# Designing a minibinder against a DUF1987 protein

The target is a DUF1987 domain-containing protein from Bacteroidota, possibly just one domain of it.

Target sequence: MDVLSIKGTSQYPEVLLNKKKGSLEFSGNSLPEDAKGFFEPIIDWINDYIQSPCEQTTISFRMIYYNTPSSKIIFQLLKKFEGIQKNEQSKVLVHWYYADDDIDMREAGGDYSENVKIPFKLIAYKE

Starting binder, 65 residues: MSFAERLRRERAIVEEAVRRYAPENREEFDRLYAEAVRSGDLGPLPRLYLKIVIAHHLRRKAAAQ

Backbone model:
């Protein structure tokens, strides 16, 4: 599957994954009651992508809020991309967007950045 | 789902992780939970949970050597 697109709601993030561009975009809220079930097709797409990744991979997060199970899944996804960067299969960059007054989201991006060996750009925006 | 319901679910998950894997973080959890109740902002709870998950992962990796 070259493109995976999931429409966002108040409970589920918008997800746009493009194999040919090497682009993954997550935005909005992630409050799934069954996070493993919701993310299963996303993880399947990623597992396929990392078999033959683009020379550059850009992962963008524009999250408003994500629940505790989602935070663990985000870490697990990032560890997969850390693997292809370490093996020099792809140059991976994370764009972590946060509202300029959202201290928790800024610090969350910092927390992930300190715990995976992938370059992060923490990008403030105004609401 | 209501804010109160979301708060109960998040509390249950994070408090259990503190109890099982990071009892030294109990004071931090109590402070963050009290702040979440007061402010209506759950954001700090997933951050504490992530710290616990990462620390536990690192301990398991070291023990497997």
């Amino acid at each position: 599957m070259d493109v995976l697109s999931i429409k966002g709601t108040s409970q589920y993030p918008e997800v746009l994954l493009n194999k040919k561009k090497g682009s993954l975009e997550f935005s909005g809220n992630s409050l799934p009651e069954d996070a493993k079930g919701f993310f299963e097709p996303i993880i399947d797409w990623i597992n396929d992508y990392i078999q033959s990744p683009c020379e550059q991979t850009t992962i963008s997060f524009r999250m408003i809020y994500y629940n505790t199970p989602s935070s663990k899944i985000i870490f697990q996804l990032l560890k997969k991309f850390e693997g292809i960067q370490k093996n020099e299969q792809s140059k991976v960059l994370v764009h972590w967007y946060y509202a300029d007054d959202d201290i928790d989201m800024r610090e969350a991006g910092g927390d992930y950045s300190e715990n995976v060996k992938i370059p992060f750009k923490l990008i403030a925006y105004k609401e | 789902m209501s804010f109160a319901e979301r708060l109960r679910r998040e509390r249950a998950i994070v408090e259990e992780a503190v109890r099982r894997y990071a009892p030294e973080n109990r004071e931090e959890f109590d402070r963050l939970y009290a702040e979440a109740v007061r402010s209506g902002d759950l954001g700090p709870l997933p951050r504490l949970y992530l710290k616990i998950v990462i620390a536990h992962h690192l301990r398991r990796k070291a023990a497997a050597q």

The target's site combines loop residues E33 and Y65 to N67 with helices bearing T68, K72, aromatic F75 and Y112, and acidic D104, E107 and D111. The binder meets it mainly through helices 1 and 3. All structures and outcomes here come from computation, not experiment.

1. Problem: Helix 3 receives G43R, P46Q, H57D and K61E. G43 grazes target Y65 and D104, P46 rests against target Y65, N67 and T68, and H57 and K61 have no steady partner. What is the consequence for binding? Solution: Greatly enhanced binding is predicted, and this becomes the running best. R43 lies against target Y65 and forms salt bridges with D102 and D104. Q46 hydrogen-bonds to the target's Y66 backbone, while D57 and E61 pair with its K79. The added polar pairing probably helps, though this trial cannot apportion the credit.

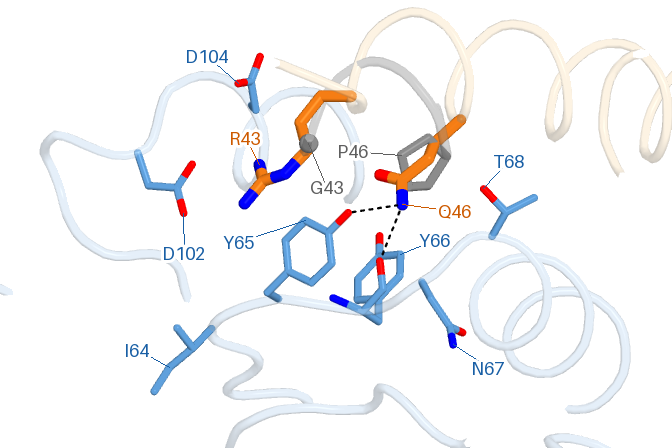
P46Q and G43R beside target Y65, Y66, D102 and D104, with old side chains gray, new ones orange and target residues blue. Each close-up shows one of several predicted models, with close polar atoms joined by dashes; the text follows the consensus of the predictions, so the two can differ.

2. Problem: E10D shortens a helix 1 side chain that hydrogen-bonds to target T68 and its backbone. What is the impact? Solution: Predicted binding strength increases sharply, and the change is carried forward. D10 keeps the bond to T68's side chain but not its backbone, and binder R9 gains a hydrogen bond to the target's E33 backbone. The shorter acid may let helix 1 settle more comfortably.

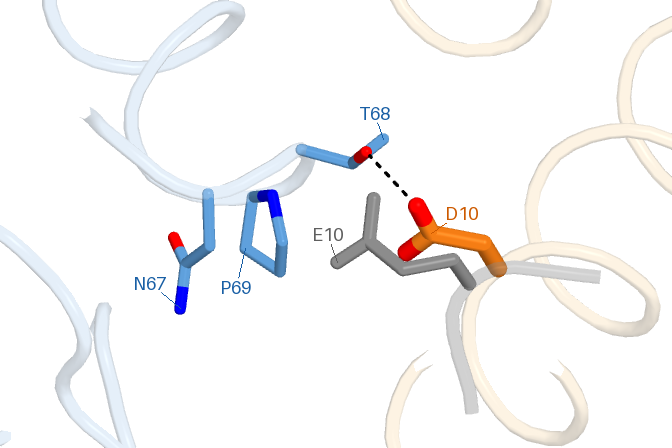
E10D beside target N67, T68 and P69.

3. Problem: R6, in helix 1, only brushes target Y65. What's the verdict on R6I? Solution: Unfavourable, with weaker binding predicted. I6 finds no steady partner, and binder R43 loses its salt bridge to target D102. A hydrophobic side chain may be poorly suited to this edge of the interface.

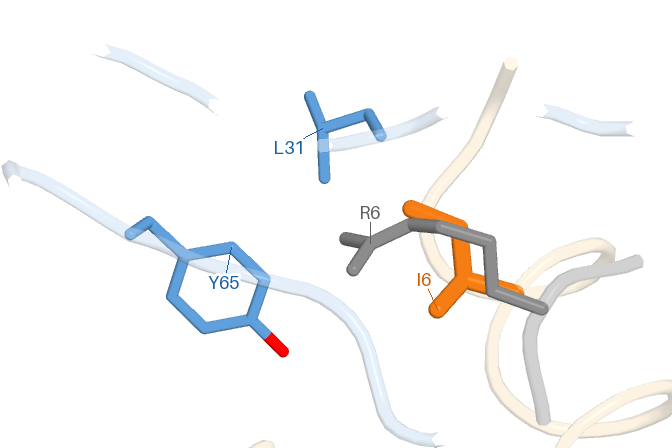
R6I beside target L31 and Y65.

4. Problem: D10N, R43I, L50M and I54L arrive together. On the target, D10 bonds to T68, R43 pairs with D102 and D104, L50 touches Y112, and I54 meets F75 and N115. Is this a poorer binder than the running best? Solution: Yes, it is predicted to be far poorer. The binder cannot be placed reliably, so its contacts are unknown. Removing the charges at 10 and 43 may contribute, but no change can be singled out.

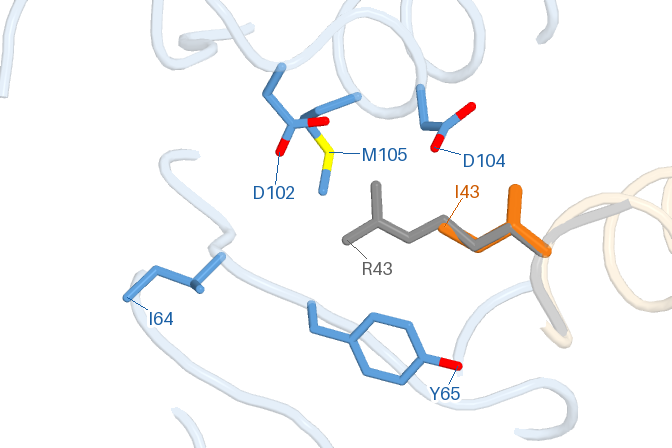
R43I near target Y65, D102 and D104, with the variant laid onto the earlier design's pose.

5. Problem: R6N puts a small amide where arginine skims target Y65. Is binding lower or higher? Solution: Neither; predicted binding is essentially the same, and R6 stays. N6 has no steady contact, and binder R43 again loses target D102. That loss alone therefore seems not to explain R6I; keeping position 6 polar may matter more.

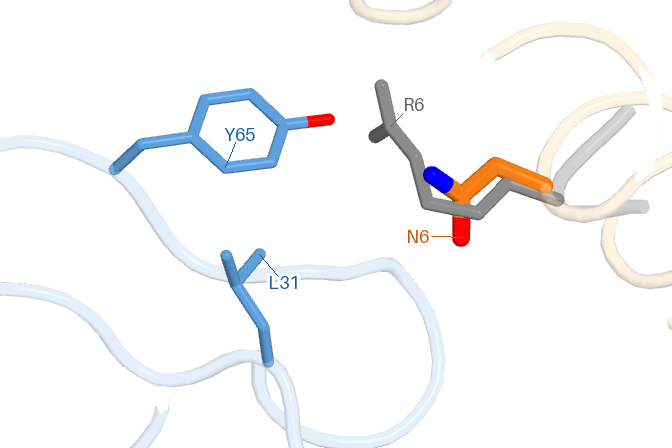
R6N beside target L31 and Y65.

6. Problem: Helix 3 takes R43M, Q46L, L50M and D57I. The old residues engage, respectively, the target's D102 and D104, Y66 backbone, Y112, and F75 and K79. What follows for binding? Solution: Greatly reduced binding is predicted. The new side chains all touch the target, with M50 meeting its S71 instead of Y112, but the salt bridges from 43 and 57 and the hydrogen bond from 46 vanish. Greasy contact appears a poor substitute, though the individual effects are unresolved.

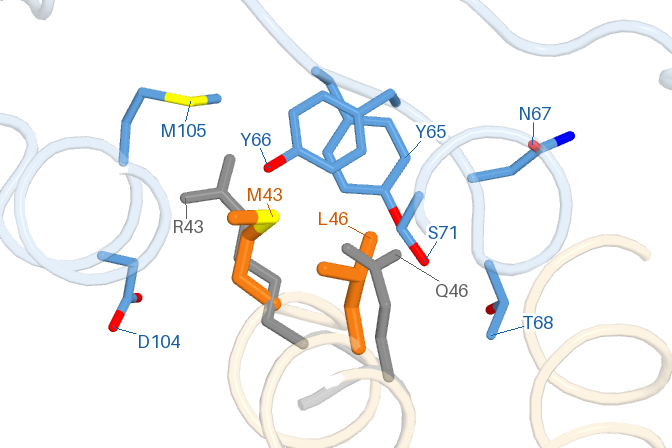
Q46L and R43M beside target Y65, Y66, S71 and D104.

7. Problem: Y49, in helix 3, lies against target T68 and K72. How does Y49Q affect binding strength? Solution: Computed binding strength drops steeply. Q49 retains T68 but loses K72. The broad ring probably covers the threonine and the lysine's carbon chain in a way glutamine cannot.

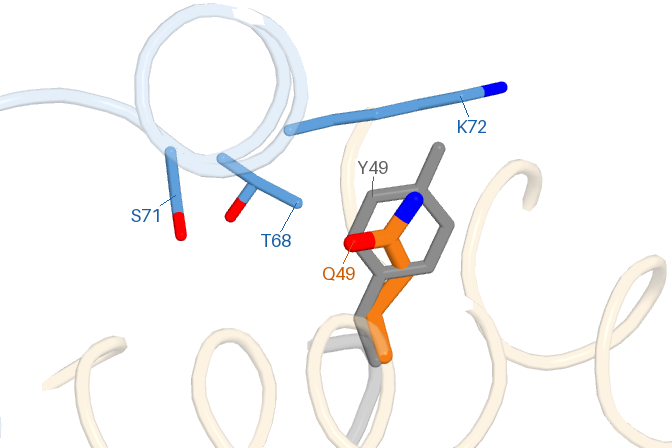
Y49Q beside target T68, S71 and K72.

8. Problem: L50, in helix 3, nestles against target Y112. What's the verdict on L50K? Solution: Very unfavourable, with much weaker binding expected. The binder adopts a different pose, where K50 bonds to the target's I64 backbone and pairs with its D102. The original hydrophobic patch likely cannot accommodate a charge, and a new salt bridge need not mean a better interface.

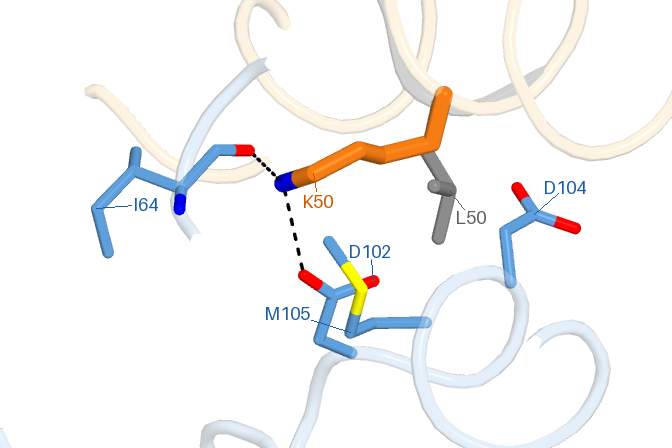
L50K near target I64, D102, D104 and M105, with the old binder laid onto the variant's pose.

9. Problem: L50Y replaces that same leucine beside target Y112 with an aromatic residue. Is the variant a poorer binder than the running best? Solution: Yes, a far poorer one in the prediction. No dependable pose emerges, so contacts cannot explain it. Tyrosine may be too bulky or too polar for leucine's space.

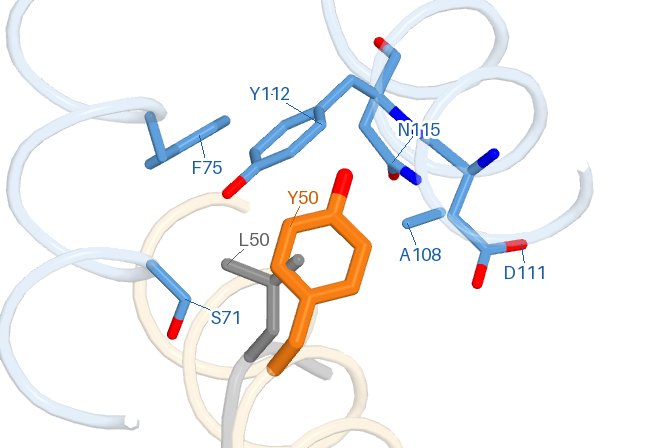
L50Y with target F75, A108, D111 and Y112.

10. Problem: V53, in helix 3, touches target K72 and F75. Is binding lower or higher after V53L? Solution: Lower, as modelled. L53 keeps K72 but loses F75, which binder L50 now touches. Compact, branched valine seems to fit better than a longer side chain.

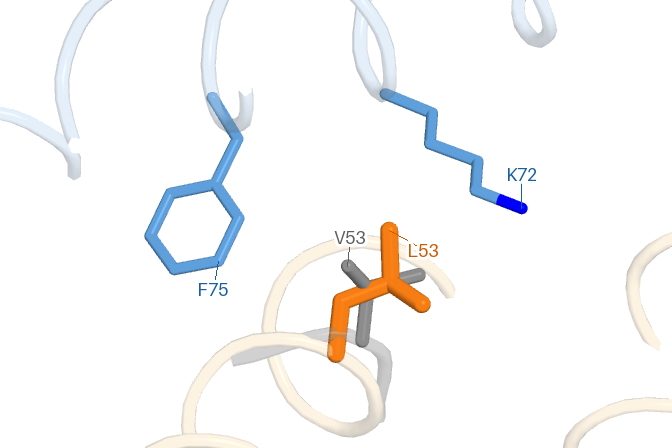
V53L beside target K72 and F75.

11. Problem: R47, in helix 3, forms salt bridges with target E107 and D111. What is the consequence of R47H? Solution: Reduced binding is predicted. H47 makes only a hydrogen bond to D111. Shorter and mostly neutral, histidine probably lacks the reach and charge for this acidic patch.

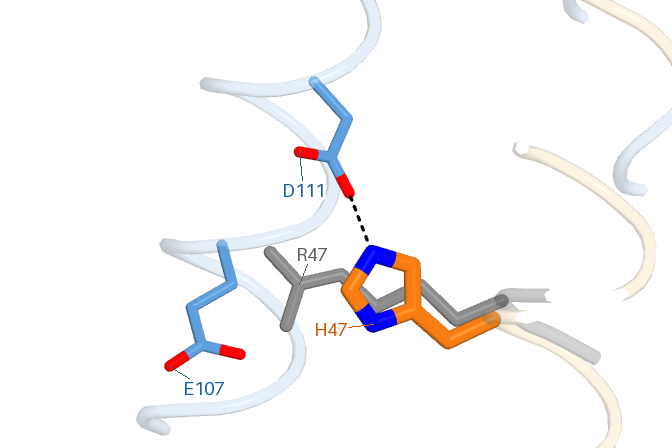
R47H beside target E107 and D111.

12. Problem: Q46 bonds to the target's Y66 backbone and touches its T68 and S71. What impact does Q46D have? Solution: Predicted binding strength falls sharply. The binder's placement is uncertain, leaving no contacts to inspect. Aspartate is shorter and cannot donate a hydrogen bond to a backbone carbonyl, which may be the trouble.

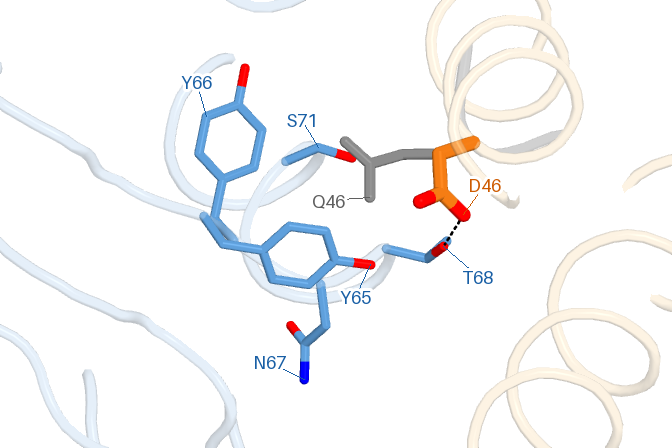
Q46D with target Y66, T68 and S71.

13. Problem: D10 sits against target T68 and hydrogen-bonds to it. What's the verdict on D10Q? Solution: Unfavourable, with weaker modelled binding. Q10 keeps the bond but loses the close packing, and binder R9 lets go of the target's E33 backbone. Since glutamate also trails aspartate, short length looks important here.

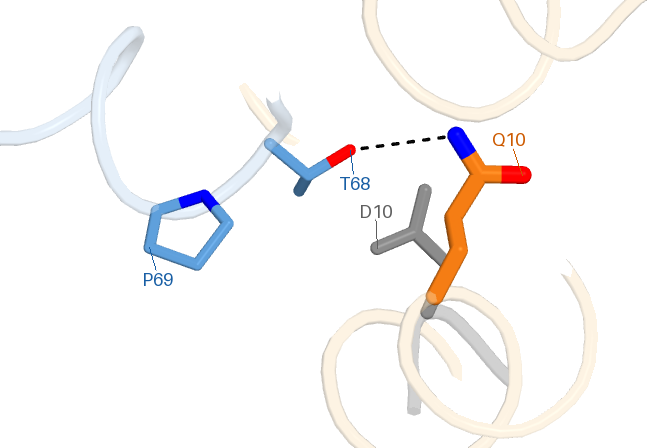
D10Q beside target T68 and P69.

14. Problem: Q46P restores the starting proline in place of the glutamine bonded to the target's Y66 backbone. Is this a poorer binder than the running best? Solution: Yes, it is computed to be much poorer. P46 touches target N67 and T68 but cannot donate that hydrogen bond. The reversal suggests that P46Q contributes substantially in trial 1.

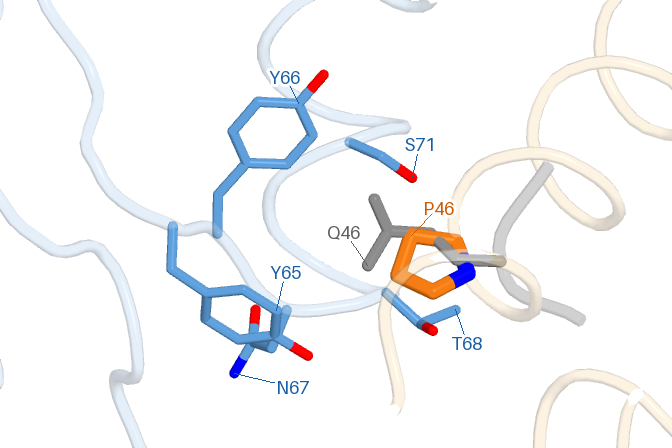
Q46P beside target Y66, N67 and T68.

15. Problem: D57, in helix 3, touches target F75 and pairs with K79. Is binding lower or higher after D57S? Solution: Neither; it is predicted to be about the same, so D57 stays. S57 keeps F75 without the salt bridge. That bridge seems dispensable, perhaps because binder E61 also pairs with K79.

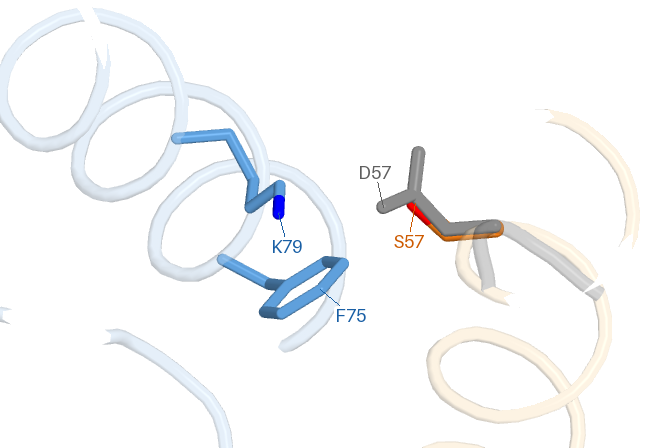
D57S beside target F75 and K79.

16. Problem: Q46R puts a longer, positive side chain where glutamine meets target Y66, T68 and S71. What does this mean for binding? Solution: Enhanced binding is predicted, and the change is kept. R46 preserves those contacts, including the backbone hydrogen bond. Binder R9 gains target P69 and L50 gains target F75, while R43 loses target D102. These shifts also occur in weaker variants, so contacts do not fully explain the gain. Arginine may help as a hydrogen-bond donor that also complements the site's acidic side.

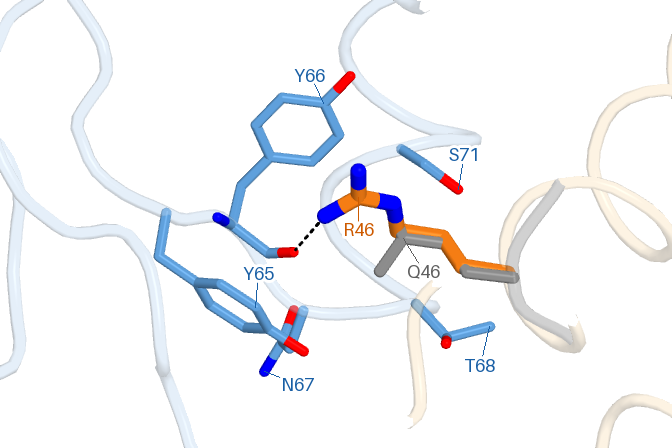
Q46R beside target Y66, T68 and S71.

The overall best is the trial 16 design, carrying E10D, G43R, P46R, H57D and K61E. It is predicted to bind far better than the start, with a confidently modelled interface.

Final sequence: MSFAERLRRDRAIVEEAVRRYAPENREEFDRLYAEAVRSGDLRPLRRLYLKIVIAHDLRREAAAQ

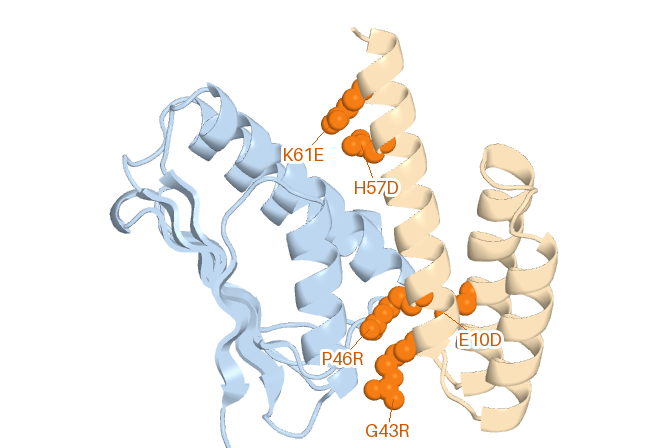
The whole final complex, with the target pale blue, the binder pale orange and side chains that differ from the start as orange spheres.

What does this target want from a binder? The predictions favor a long hydrogen-bond donor at position 46 for the target's Y66 backbone, arginine ahead of glutamine, and a short aspartate at 10 against target T68. They favor Y49, L50 and V53 covering the target's T68, K72, F75 and Y112, with binder I54 alongside. Arginine at 47 suits the target's acidic patch, as R43 probably does, though it is never changed alone. Position 6 tolerates asparagine, and 57 tolerates serine.

The predictions argue against proline or aspartate at 46, longer side chains at 10 or 53, lysine or tyrosine at 50, glutamine at 49, histidine at 47 and isoleucine at 6. They also disfavor trading helix 3's polar contacts wholesale for hydrophobic ones.